Q: The target is phosphoribosylglycinamide formyltransferase from Actinomycetota: MPHPIMFDDDDPYLIRVREIALALPEATEVVAHGRPTFRCGKMFANYGGGEKGTKVRHDQSILFIPDDSERQALEEDSRFFVPAYLGAYGWLGLLLDDATDWTEVAELLDASYRQIAPKRAIAELDTR

The starting nanobody, numbered sequentially along its chain, is: EVQLVESGGGLVQAGGSLRLSCVASGITVEKAVLAWYRQPPGNERDWVATIVLRLINYADSVKGRFTVSRDNAKNTLYLQMNSLEPEDTATYYCWDQNNQIWGQGTLVTVSS

Structure prediction before any mutation:
Amino acid sequence: MPHPIMFDDDDPYLIRVREIALALPEATEVVAHGRPTFRCGKMFANYGGGEKGTKVRHDQSILFIPDDSERQALEEDSRFFVPAYLGAYGWLGLLLDDATDWTEVAELLDASYRQIAPKRAIAELDTR
Amino acid sequence: EVQLVESGGGLVQAGGSLRLSCVASGITVEKAVLAWYRQPPGNERDWVATIVLRLINYADSVKGRFTVSRDNAKNTLYLQMNSLEPEDTATYYCWDQNNQIWGQGTLVTVSS
């Protein structure tokens, strides 16, 4: 059975996430399990996810692969959560709201992308 | 107080070029999430381009013709517009996402 769609294309936070994520070299969007996923072959971000250990959904969030050096600090920050499923693979989620620092979002997505993108794509990003 | 001031608008013939400036104060353009929008006469405001860090994304209608750049020393964002068409006629606005502040706009008129 197909998953229900859990996002709106008119969501202002999704619009901003798409602008940032799809500007990365070779990035594509694929809707999977009712949610936008962002990929450079491999997945580096999702828009929306459930929180581990609860039935709470965070439909206005980004899931990403944190840099290992930052993981502990991010896990202690209340704006971040451990997502269901992807949390087991070391992903974190960031809650989005009117106070969101979009420079921070861009930095998190850049770091997540760099963990999975091929060297040629990273080299292109570095020349910008 | 965050302020954005656009300039560089004017009348230009189709096929021509124009460079718009957005001078910022109260923020640093190097770190900001900034966008260009445009509002054609009698129409809604349309997204043109966004810049954050090394990332620039363009609306399909302007790709290959418009280029966004920064001058961090002048704290200024630019929109270089080439191969202008009458459909590019609009008031152009600079937008700061984190502070949700618009500039006053600068009018670009492209004549045939």

A: All structures here are modelled, so every effect on binding is a prediction, not a measurement.

Q: In CDR2, binder R54 hydrogen-bonds to the backbone of target D126 and R128, close to the like-charged R114. What's the predicted verdict on R54Q?

A: Neutral, so it isn't kept. Glutamine gives up those bonds and rests against target L125 and R128. Relief from charge repulsion may offset the loss.

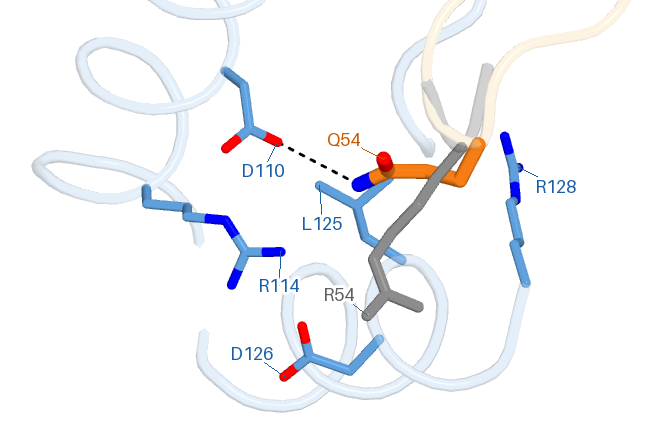
R54Q near target R114, L125, D126 and R128, with the old side chain gray, the new one orange and target residues blue. Dashes in these pictures mark polar contacts in a single prediction; the text counts only contacts that most of the models share.

Q: Binder L55, also in CDR2, sits against target I20, A23 and L24. Is L55M predicted to bind worse than the best design so far?

A: No, far better, and it is carried forward. Methionine keeps those contacts and reaches target A106, while binder R54 gains contact with target L125. A flexible, unbranched chain probably fits this hydrophobic patch between helices more closely.

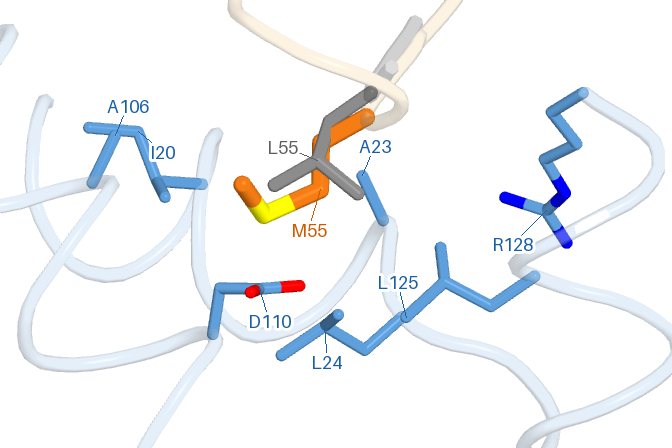
L55M among target I20, A23, L24 and A106.

Q: Binder R54 holds the target's tail, and N98 in CDR3 hydrogen-bonds to target D101, W102 and T103. Is R54Y+N98T worth synthesizing for tighter binding?

A: No, it is predicted to bind far worse. The binder shifts: Y54 ends up by target I15 and E19, T98 finds no stable partner, and contacts with target W102 and T103 are lost. This pair cannot separate the two substitutions' effects.

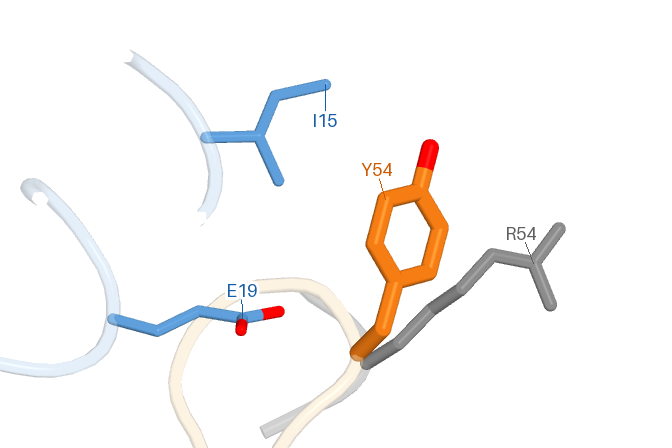
R54Y near target I15 and E19, with the old binder overlaid on the new pose.

Q: Binder A32 in CDR1 only grazes target T103. Does A32V do anything to predicted binding?

A: Yes, it weakens it greatly and is dropped. Valine still just brushes T103. Binder L53 gains target D110, but binder W47 and T50 lose target E19, and binder Q97 loses its packing against target R16. The branched side chain may disturb how the loops sit.

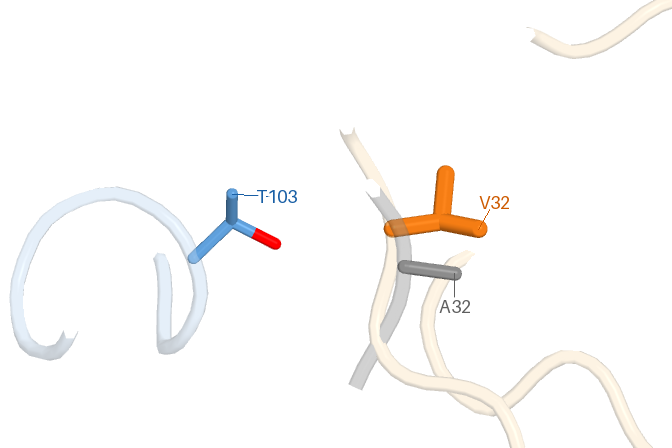
A32V beside target T103.

Q: Binder I56 in CDR2 makes glancing contact with target A23. Summarise the predicted consequence of I56L.

A: Essentially unaltered binding, so isoleucine stays. Leucine only skims target A23 and R128, suggesting a peripheral position.

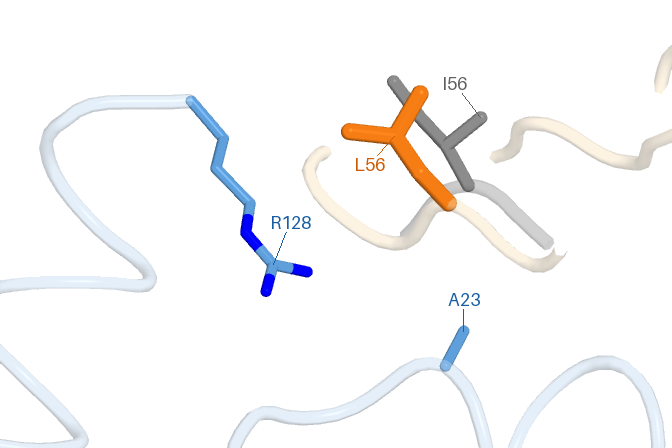
I56L near target A23 and R128.

Q: Binder R54 lies along target L125, D126 and R128. What's the predicted verdict on R54Y alone?

A: Strongly unfavourable, so arginine stays. Tyrosine hydrogen-bonds to target D110 and R114 and touches L125 and R128, but loses the bonds to the tail's backbone. Glutamine lost those harmlessly, so the rigid, bulky ring is the likelier problem.

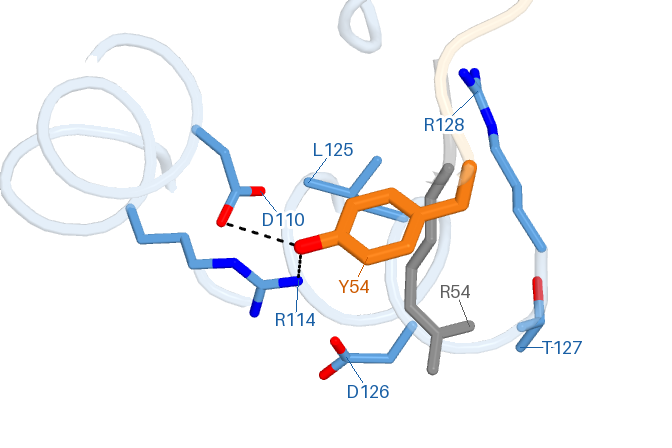
R54Y among target D110, R114, L125, D126 and R128.

Q: In CDR1, binder K31 forms a salt bridge with target E107, and its backbone hydrogen-bonds to target T103. Is K31Q predicted to bind worse than the best design so far?

A: No, about the same, and it isn't kept. The backbone bond survives and the salt bridge goes, so that charge pair apparently adds little.

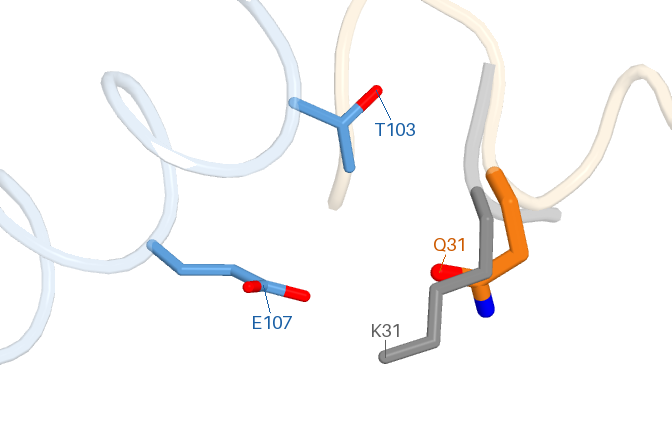
K31Q beside target T103 and E107.

Q: Binder V33 in CDR1 touches target W102, and T50 in CDR2 hydrogen-bonds to target E19. Is V33W+T50Y worth synthesizing?

A: No, predicted binding is far weaker. W33 spreads across target R16, E19, I20 and W102, and Y50 reaches E19 and A23. However, binder W47 loses E19, and binder N57 and Q97 lose their hydrogen bonds. Together, the rings probably crowd out their neighbours.

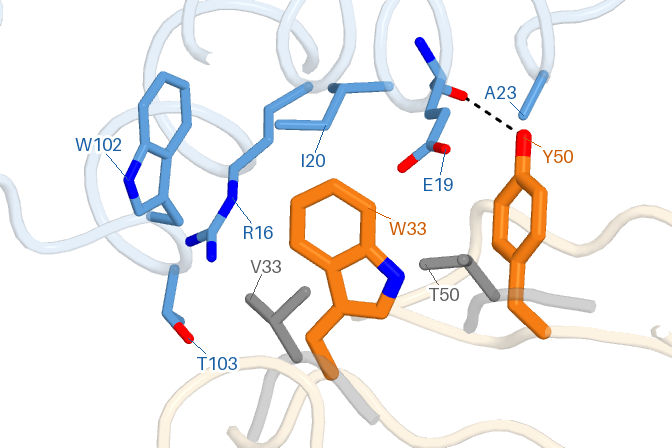
V33W+T50Y against target R16, E19, I20, A23 and W102.

Q: Binder T50 bonds to target E19, and binder R54 to the target's tail. Does T50S+R54H do anything to predicted binding?

A: Yes, it weakens it sharply and is dropped. No reliable pose emerges, so contacts cannot explain the result or single out either substitution.

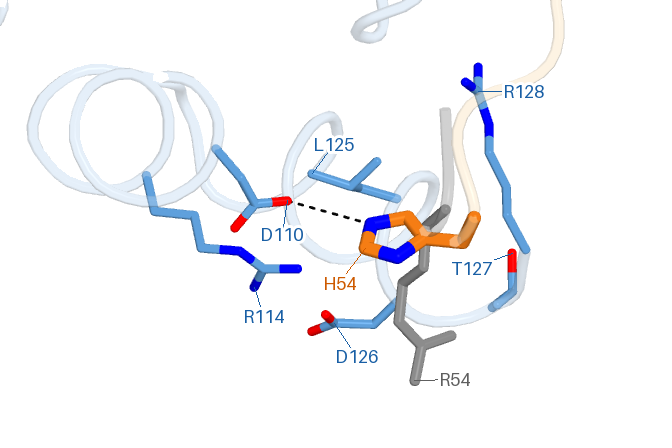
R54H near target R114, L125, D126 and R128.

Q: Binder K31 engages target T103 and E107, while N57 in CDR2 hydrogen-bonds to the backbone of target E19. Summarise the predicted consequence of K31R+N57S.

A: Enhanced binding, and both join L55M in the best design so far. Arginine keeps lysine's interactions, while serine keeps its backbone bond and also nestles against E19. The smaller residue may allow a closer approach, though neither substitution can take the credit alone.

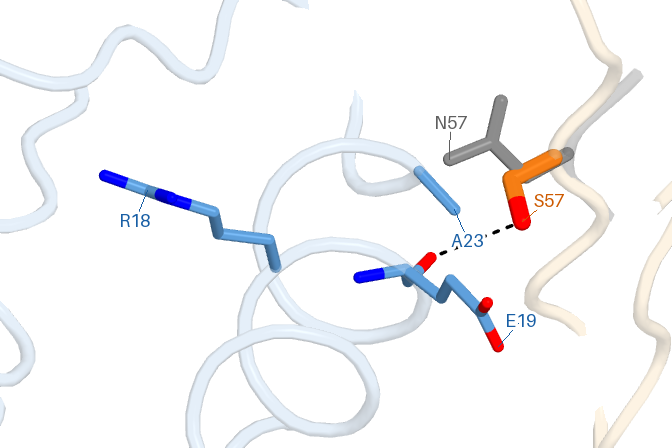
N57S beside target R18, E19 and A23.

Q: In this updated design, binder R54 still contacts target L125, D126 and R128. What's the predicted verdict on R54Y here?

A: Unfavourable, with far weaker binding, so it isn't kept. Tyrosine touches only target R128, and binder M55 loses target I20. The ring again seems a poor fit, perhaps unsettling its neighbour.

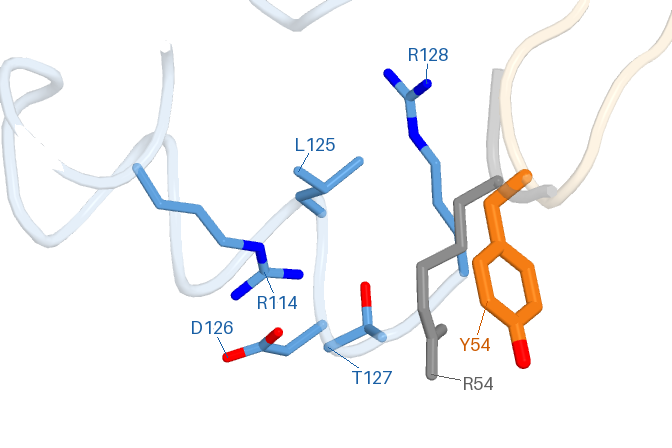
R54Y near target R114, L125, D126 and R128.

Q: Binder Q97 in CDR3 hydrogen-bonds to target R16 and lies against R16 and W102. Is Q97R predicted to bind worse than the best design so far?

A: Yes, far worse, and it is dropped. Its placement is uncertain, but a long, positive side chain could plausibly crowd and repel R16.

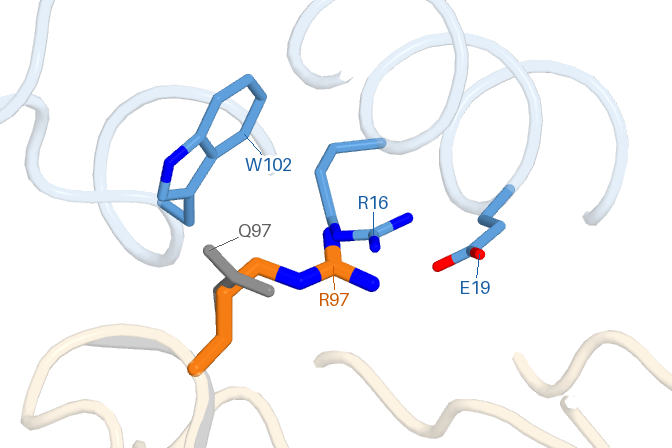
Q97R near target R16, E19 and W102, overlaid on the earlier design's pose.

Q: Binder M55 occupies the patch formed by target I20, A23, L24 and A106. Is M55W worth synthesizing?

A: No, it is expected to bind far worse, with no dependable pose. Tryptophan is probably too large for a space that accepts leucine and favours methionine.

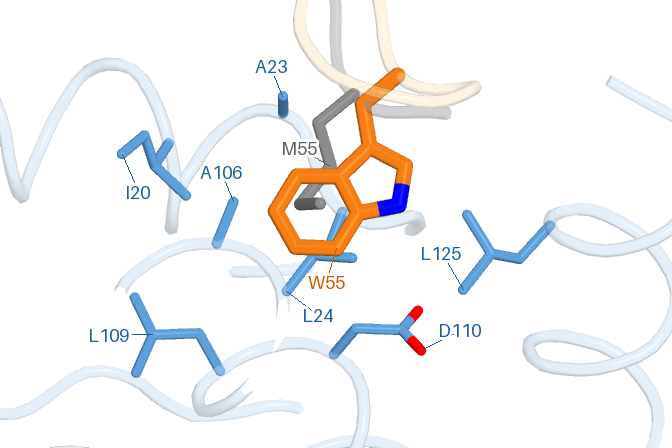
M55W among target I20, A23, L24 and A106.

Q: Binder T50 bonds to target E19, and binder N98 to target D101, W102 and T103. Does T50S+N98S do anything to predicted binding?

A: Yes, it weakens it greatly and is dropped. S50 scarcely meets E19, and S98 holds no lasting contact. Two polar anchors vanish together, so their separate costs are unknown.

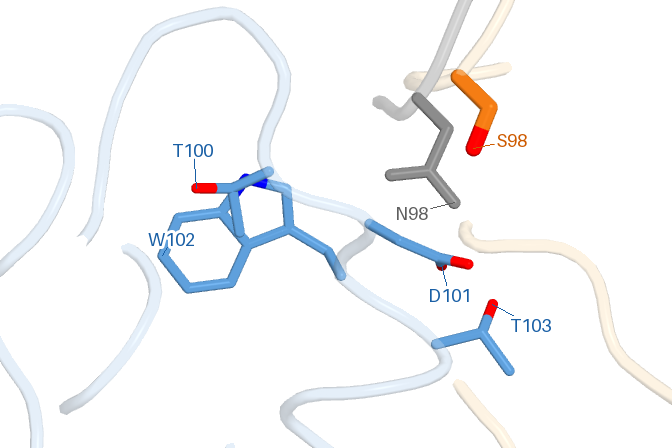
N98S near target D101, W102 and T103.

Q: Binder V52 in CDR2 rests on target I20 and A106, and binder R54 on the tail. Summarise the predicted consequence of V52S+R54Y.

A: Greatly reduced binding with no trustworthy pose, so neither is kept. Serine may sacrifice hydrophobic contact, but R54Y is already damaging by itself.

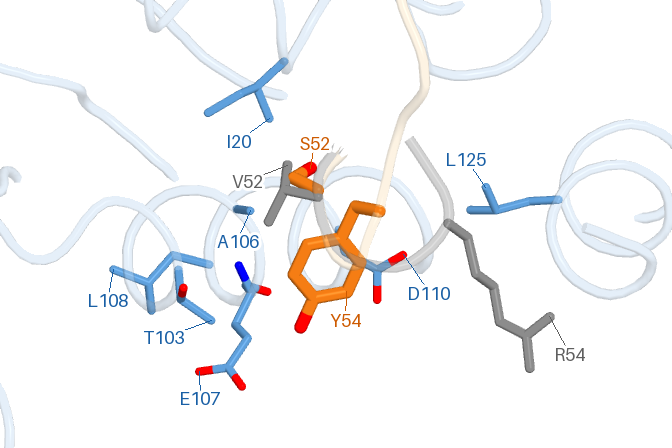
V52S+R54Y near target I20, A106, D110 and L125, overlaid on the earlier design's pose.

Q: Binder Q97 touches target R16 and W102, with a hydrogen bond to R16. What's the predicted verdict on Q97V?

A: Favourable: binding improves, and it is carried forward. Valine loses the hydrogen bond but touches both residues, and binder V33 gains target T103. A compact nonpolar group probably suits the tryptophan ring and the arginine's hydrocarbon stem.

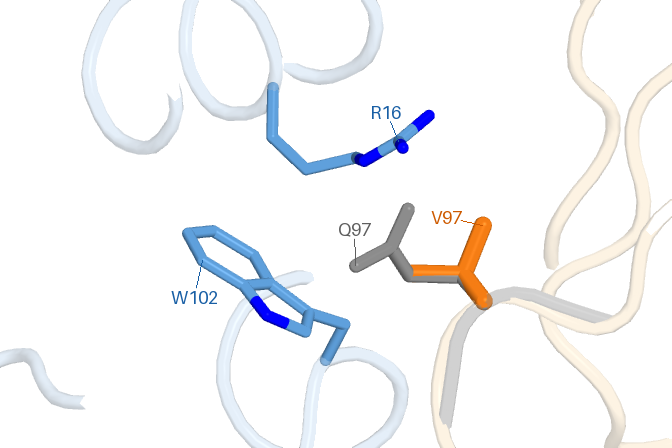
Q97V against target R16 and W102.

Q: Binder A32 lightly touches target T103, and binder S57 sits against target E19, bonding to its backbone. Is A32R+S57R predicted to bind worse than the best design so far?

A: Yes, far worse, and it is dropped. Without a credible pose, the cause is unclear, though both substitutions put long, charged chains in place of small ones.

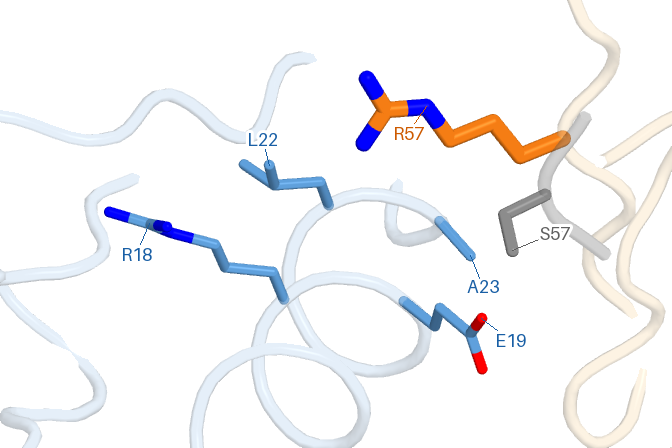
S57R near target R18, E19, L22 and A23.

Q: Which design is best overall?

A: The one carrying K31R+L55M+N57S+Q97V, which has a confidently modelled interface and is predicted to bind far better than the start: EVQLVESGGGLVQAGGSLRLSCVASGITVERAVLAWYRQPPGNERDWVATIVLRMISYADSVKGRFTVSRDNAKNTLYLQMNSLEPEDTATYYCWDVNNQIWGQGTLVTVSS

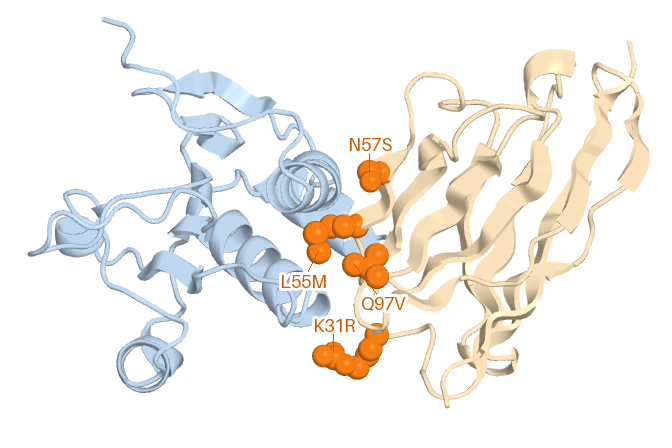
The final complex, with the target pale blue, the binder pale orange and side chains that differ from the start as orange spheres.

Q: What does this target want from a binder?

A: The predictions favour closely fitting, moderately sized nonpolar side chains. Binder M55, the largest single gain, covers target A23, L24 and A106. Beside it, binder V52 and L53 span target I20, A106 and E107, while binder V33 and V97 meet target W102.

Polar anchors surround this packing. Binder T50 and S57 hold target E19, supported by framework W47, and binder N98 bonds to target D101 through T103. Substitutions at T50 and N98 come only in pairs, so their individual importance is uncertain. Binder R31 engages target T103 and E107, though a charge there seems optional. Binder position 54 appears to need a flexible polar chain, such as arginine or glutamine, along the target's tail.

On the binder, the predictions argue against tyrosine at 54, tryptophan at 55, arginine at 97, enlarging A32, and large rings at 33 and 50 together. Extra contacts at one position can cost the fit of its neighbours.